User: The target is glutathione S-transferase: MLMDGAEDFRTKYVGMIYQNYDTGKDKYIEELPDRLSKFEAILSHNKSGFLVGDKVSIADYSLFDVLLNHQVLCSSCLDSFPAVKSFVEKMAARPKIKAFLESDAYKKLPINGNGKQ
The starting antibody Fv is: VH: EVQLVESGGGLVQPGGSLRLSCAASGFDLSIYGIHWVRQAPGKGLEWVASINPLLEFISYADSVKGRFTISADTSKNTAYLQMNSLRAEDTAVYYCARNGPQVLRLNFYFGMAYWGQGTLVTVSS VL: DIQMTQSPSSLSASVGDRVTITCRASQSISSYLFAWYQQKPGKAPKLLIYSASSLASGVPSRFSGSRSGTDFTLTISSLQPEDFATYYCQQGNYHGVFTFGQGTKVELK
What is the site like?

Model: It is mostly helical. Hydrophobic residues such as M3, I58, Y61, F64, I97 and F100 lie among charged ones, including D4, E7, D65 and K96. Antibody residues carry HC or LC for heavy or light chain, unprefixed residues are the target's, and numbering is sequential along each chain. All structures and binding changes here are computed, not measured.

User: What do HC L54I and LC L33W do together in the first round?

Model: They are predicted to weaken binding, so the start remains the parent, the best design so far. In CDR-H2, HC I54 keeps I97 and F100 but loses K96, as does neighboring HC P53. In CDR-L1, LC W33 reaches I58 where leucine had no steady partner. Neither edit can be blamed separately here.

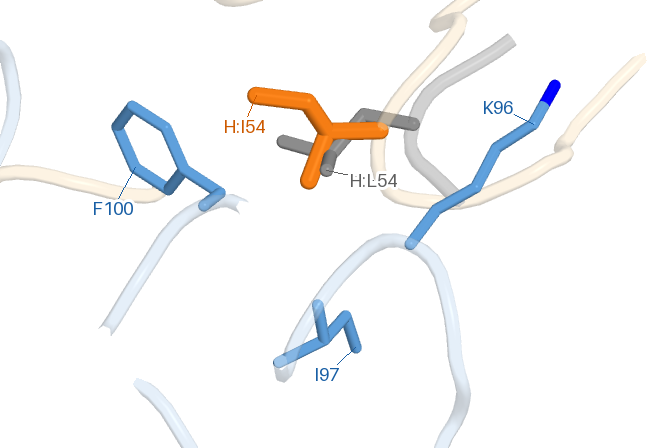
HC L54I, with the old side chain gray, the new one orange, and target K96, I97 and F100 blue. Only one of the repeated predictions is pictured each time, with dashes for its possible hydrogen bonds; the text goes by what most predictions agree on, which may be fewer bonds.

User: What about HC R105L, in CDR-H3?

Model: It is predicted to destabilize the complex. Arginine hydrogen-bonds with D65, Y106 and the L109 backbone, and lies against I111. Leucine instead meets F64, D65 and F100 in a shifted pose, and that packing apparently cannot replace the polar network.

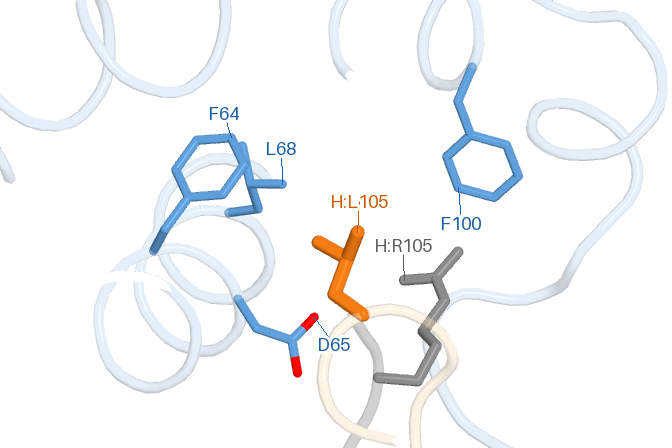
HC R105L near F64, D65 and F100, with the old binder laid onto the new pose.

User: And LC Y94L, in CDR-L3?

Model: This edit is predicted to strengthen binding, and it enters the parent. Leucine gives up tyrosine's M1 contact and hydrogen bonds to the M3 and D4 backbone, but nestles among M3, V52 and A59, keeping the backbone bond to I58. LC H95 also gains S57. An aliphatic side chain seems to suit this nonpolar patch.

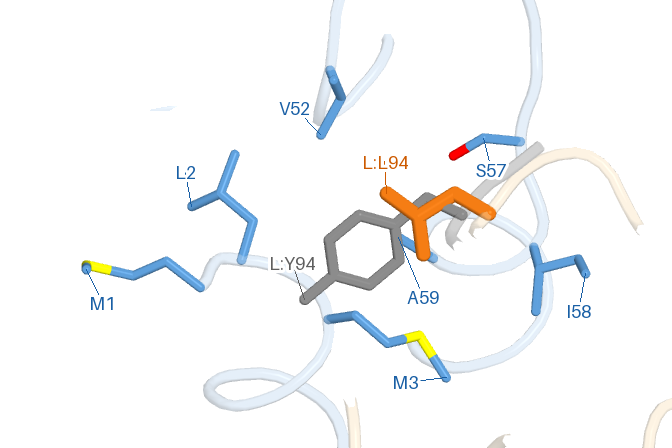
LC Y94L among M3, V52, I58 and A59.

User: How does LC H95I fare next door?

Model: Binding is predicted to weaken. Histidine rests against S57, whereas isoleucine only grazes I58, and HC F108 loses D65. The polar ring may be the better neighbor for serine.

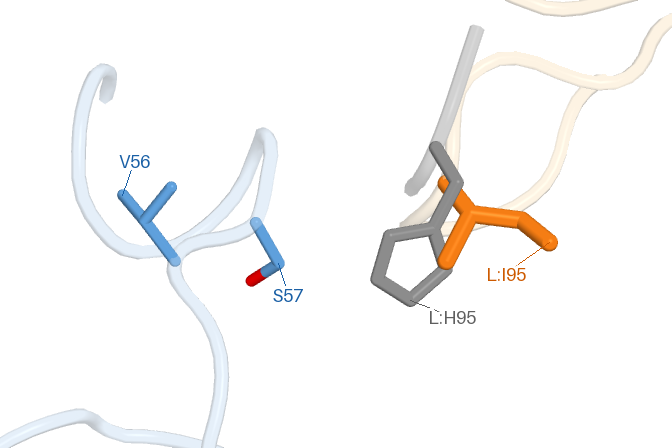
LC H95I beside V56 and S57.

User: What does HC L106I do in CDR-H3?

Model: It is predicted to stabilize the complex and is carried forward. In the current parent, leucine touches F64, D65 and F100. Isoleucine keeps these, adding Y61 and a backbone hydrogen bond to D65, while HC R105 gains a bond to N69. Branching nearer the backbone may seat the loop better.

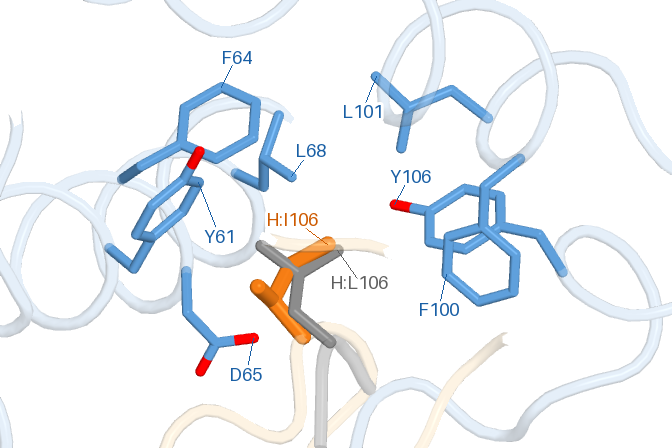
HC L106I with Y61, F64, D65 and F100.

User: What happens with HC F57D plus LC L94F?

Model: The pair is predicted to weaken binding greatly. In CDR-H2, HC F57 covers S57, I58 and Y61, while aspartate finds no lasting contact. LC F94 keeps M3 and trades A59 for V52, and the pose moves. Stripping an aromatic ring from a hydrophobic surface is a plausible cost, though the edits are not separated.

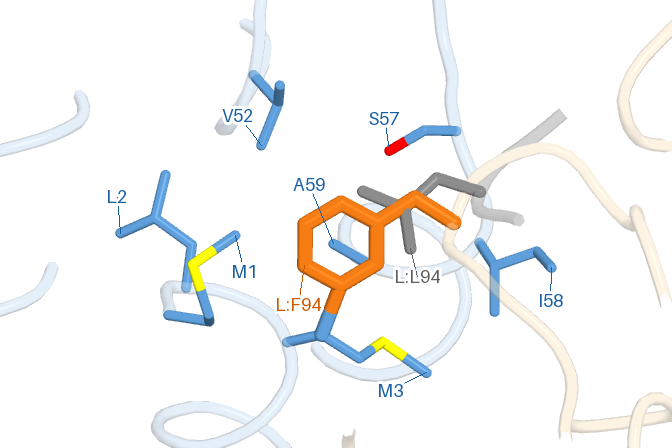
LC L94F near M3, V52, I58 and A59.

User: And LC L94Y, restoring the tyrosine?

Model: That is predicted to destabilize the complex sharply. Tyrosine keeps the same partners, M3, A59 and the I58 backbone, so local contacts do not explain it. Farther off, HC R105 loses N69, HC I106 loses Y61 and HC F108 loses I58, suggesting that the larger ring disturbs CDR-H3.

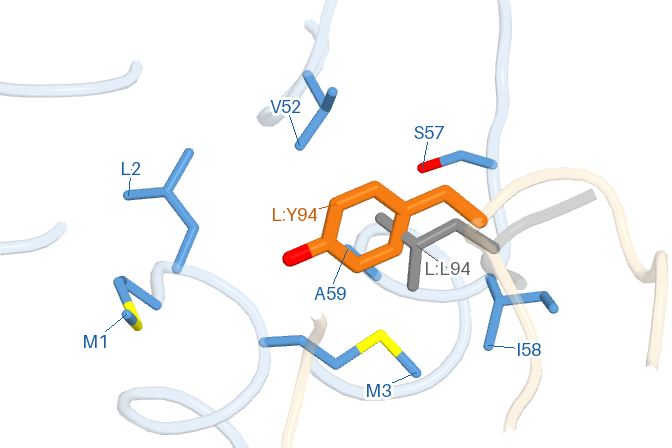
LC L94Y alongside M3, I58 and A59.

User: What comes of LC G96W, also in CDR-L3?

Model: Predicted binding is essentially unchanged, and the parent stays. Tryptophan leans on I58, which glycine hardly reaches, but HC I106 loses Y61 and F100. The gain and losses may cancel.

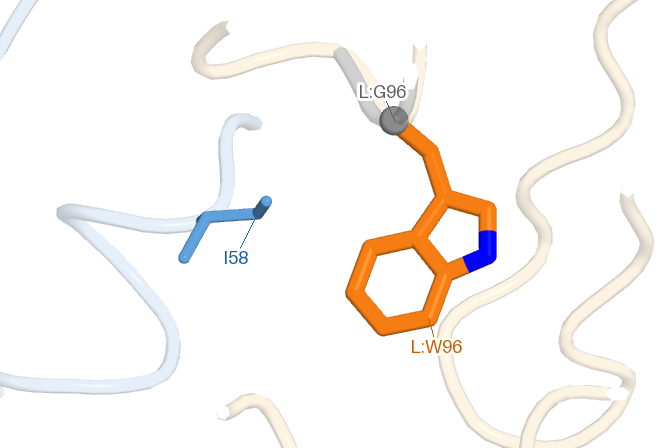
LC G96W next to I58.

User: How about HC I106F?

Model: It is predicted to weaken binding. The ring adds L68, I97 and L101 but gives up Y61 and the backbone bond to D65, and HC R105 loses N69. Broader hydrophobic contact apparently does not repay the altered seating of the loop.

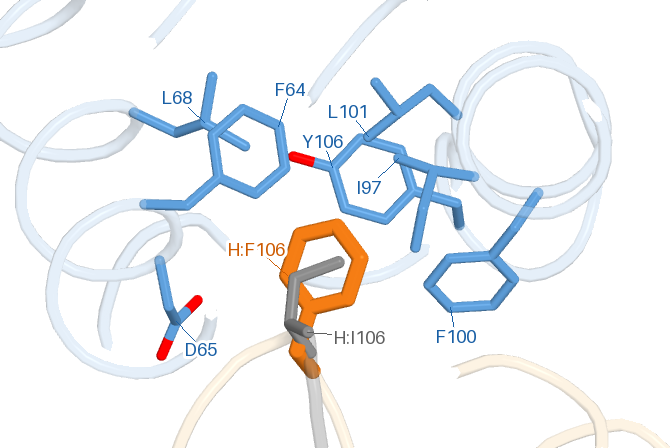
HC I106F amid F64, D65, L68, I97, F100 and L101.

User: What if HC I106L comes with LC S31N?

Model: Together they are predicted to destabilize the complex. HC L106 keeps the D65 bond but loses Y61, and LC L94 loses A59. In CDR-L1, LC N31 forms a backbone bond to D4, which serine only brushed, and LC Y32 forms one to E7. The result fits the earlier preference for isoleucine without isolating it.

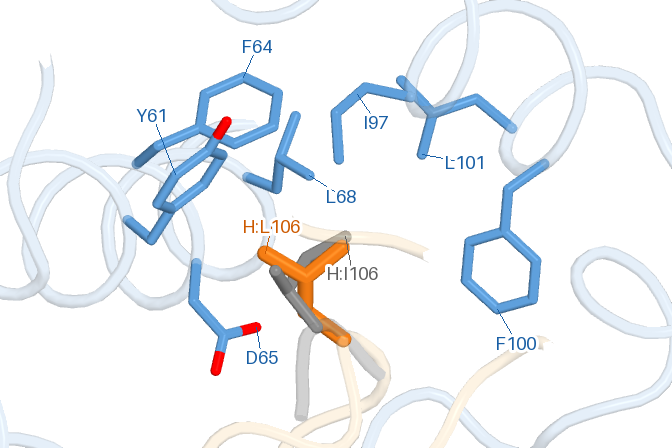
HC I106L facing Y61, F64, D65 and F100.

User: And HC P53L with HC Y109R?

Model: This round is predicted to strengthen binding, and both edits join the parent. Their own contacts do not explain why: HC position 53, in CDR-H2, still just skims K96, and HC position 109, in CDR-H3, still has no steady partner. Elsewhere, HC V103 gains R10, and HC L104 gains V66 and a backbone bond to D65, while HC I106 loses Y61 and HC F108 loses I58 and S62. The effect may come through loop shape, from either edit or both.

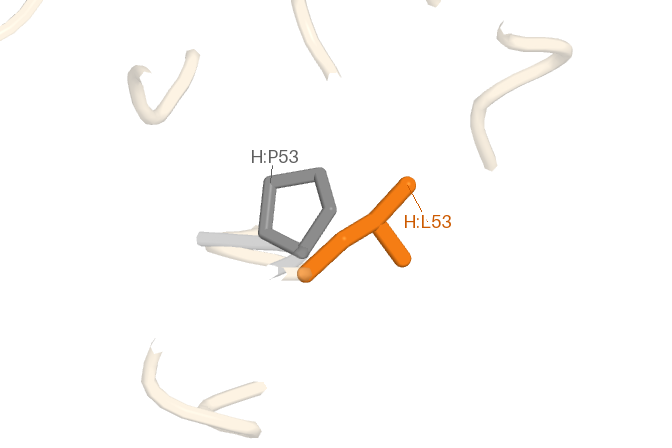
HC P53L, with no target residue near enough to draw.

User: What do HC L54E and LC S30H do?

Model: They are predicted to destabilize the complex severely. In the parent, HC L54 lies against K96, I97 and F100, while LC S30 in CDR-L1 touches M3 and hydrogen-bonds to D4. The variant cannot be placed reliably, so its contacts are unknown. A charge beside I97 and F100 could be costly, as could crowding near D4.

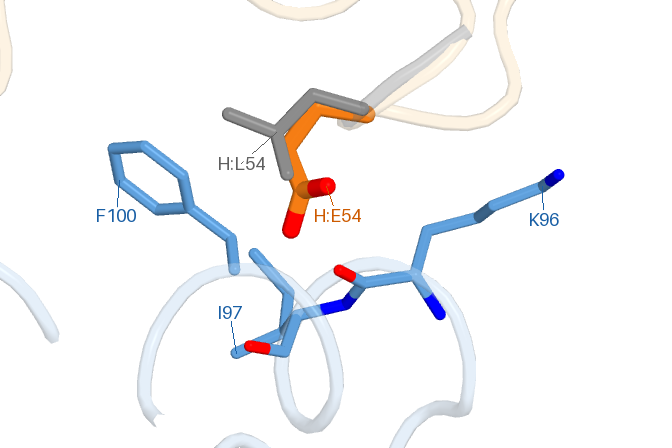
HC L54E by K96, I97 and F100, with the variant laid onto the parent's pose.

User: What about HC I106Y with LC L94N?

Model: Binding is predicted to weaken substantially. HC Y106 retains F64, D65 and F100 but loses L68, target Y106 and the backbone bond to D65. LC N94 loses V52, and HC V103 and HC L104 lose their recent gains. Both edits bring polar groups to largely nonpolar surfaces, which may contribute.

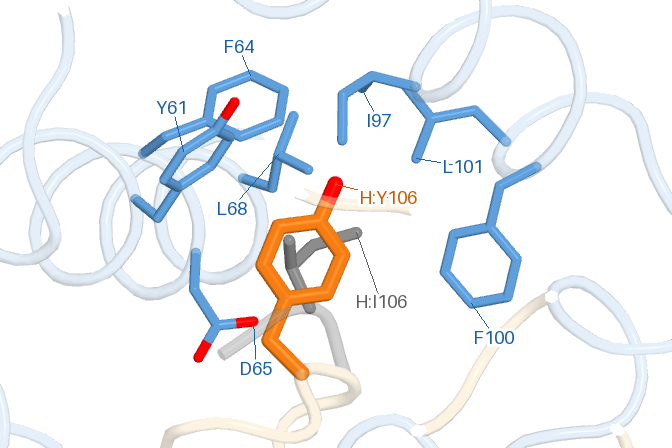
HC I106Y near F64, D65, L68 and F100.

User: And LC L94N alone?

Model: It is predicted to weaken binding, though less than the pair. Asparagine preserves the backbone bond to I58 but loses leucine's packing with M3 and V52, which suggests that the hydrophobic side chain itself matters.

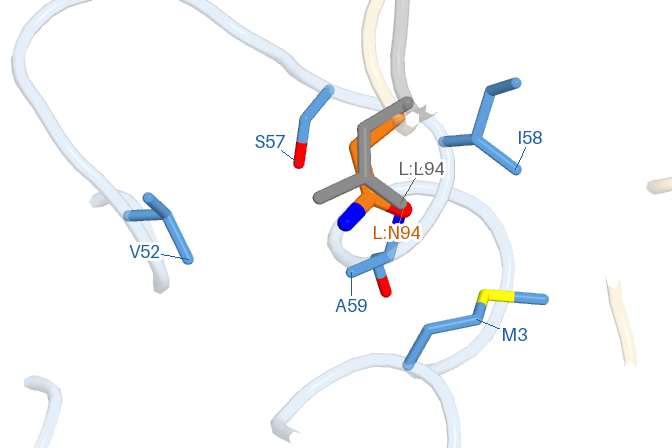
LC L94N with M3, V52 and I58.

User: What does HC L54I do on its own?

Model: This edit is predicted to destabilize the complex. Leucine spans K96, I97 and F100, whereas isoleucine reaches only F100. The two are isomers, so shape is the likely cause.

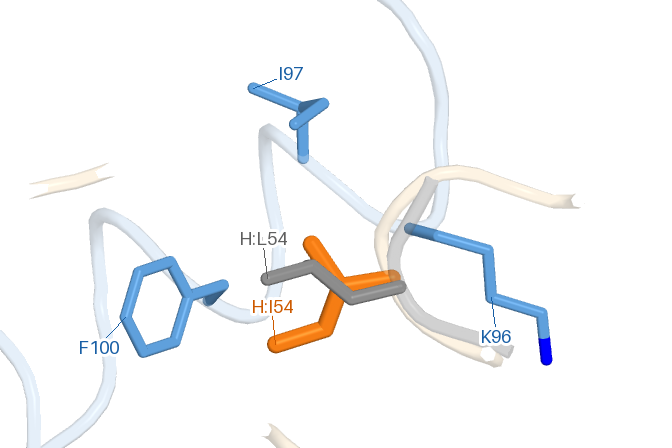
HC L54I beside K96, I97 and F100.

User: How does LC Y32R fare in CDR-L1?

Model: It is predicted to weaken binding by a wide margin. Tyrosine lies along D4 and E7 and hydrogen-bonds to D8. Arginine touches M3 and forms a salt bridge with E7, but leaves D4 and D8. HC V103 also loses R10, and HC L104 loses V66 and its D65 bond. Matching charge seems a poor substitute for the ring's fit.

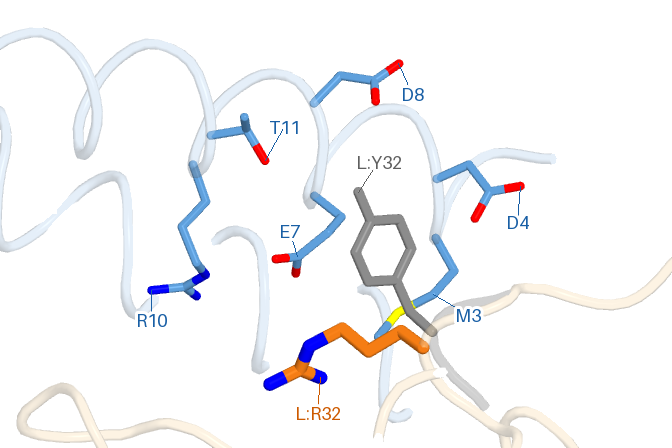
LC Y32R alongside M3, D4, E7 and D8.

User: And HC I106F on this parent?

Model: Again it is predicted to destabilize the complex. Phenylalanine gains I97 and L101 but loses target Y106 and the backbone bond to D65. HC L104 loses its D65 bond too, and a new salt bridge from HC R105 to D65 apparently does not compensate.

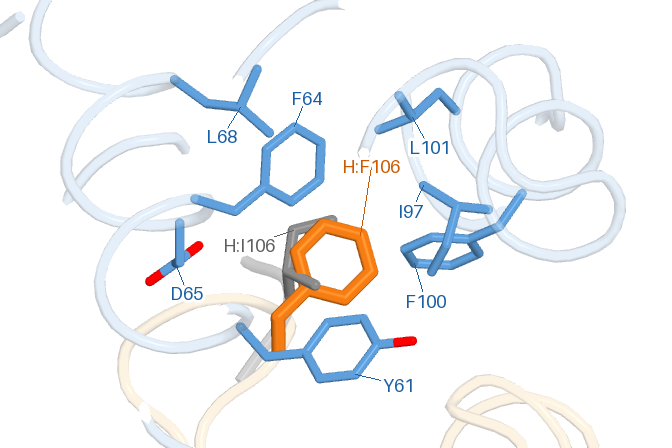
HC I106F among F64, D65, I97, F100 and L101.

User: Which design is best overall, and what does this target want?

Model: The best carries HC P53L, HC L106I, HC Y109R and LC Y94L, which together are predicted to strengthen binding greatly over the start, with a confidently modelled interface. Its sequence is: VH: EVQLVESGGGLVQPGGSLRLSCAASGFDLSIYGIHWVRQAPGKGLEWVASINLLLEFISYADSVKGRFTISADTSKNTAYLQMNSLRAEDTAVYYCARNGPQVLRINFRFGMAYWGQGTLVTVSS VL: DIQMTQSPSSLSASVGDRVTITCRASQSISSYLFAWYQQKPGKAPKLLIYSASSLASGVPSRFSGSRSGTDFTLTISSLQPEDFATYYCQQGNLHGVFTFGQGTKVELK

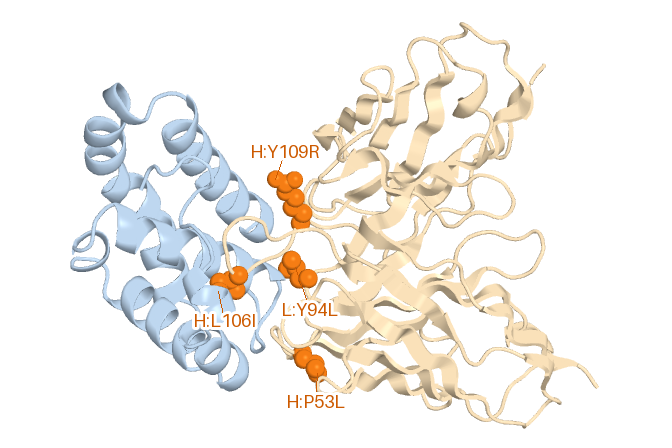
The whole final complex, with the target pale blue, the binder pale orange and side chains that differ from the start as orange spheres.

The predictions favor aliphatic side chains of a particular shape: leucine at HC 54 against K96, I97 and F100, isoleucine at HC 106 against F64, L68 and F100, and leucine at LC 94 against M3 and V52. They also favor a CDR-H3 backbone that hydrogen-bonds to D65, with HC R105 bonding to N69 and target Y106. Around these, they favor keeping LC Y32 by D4, E7 and D8, LC H95 by S57, and probably HC F57 over I58 and Y61. HC L53 and HC R109 are supported only as a pair.

The predictions argue against exchanging leucine and isoleucine as if they were equivalent, placing aromatic rings at HC 106 or LC 94, making LC 94 polar, or trading the HC R105 hydrogen bonds for nonpolar packing. Extra contact or a new salt bridge does not appear to pay when it disturbs the way CDR-H3 sits on D65.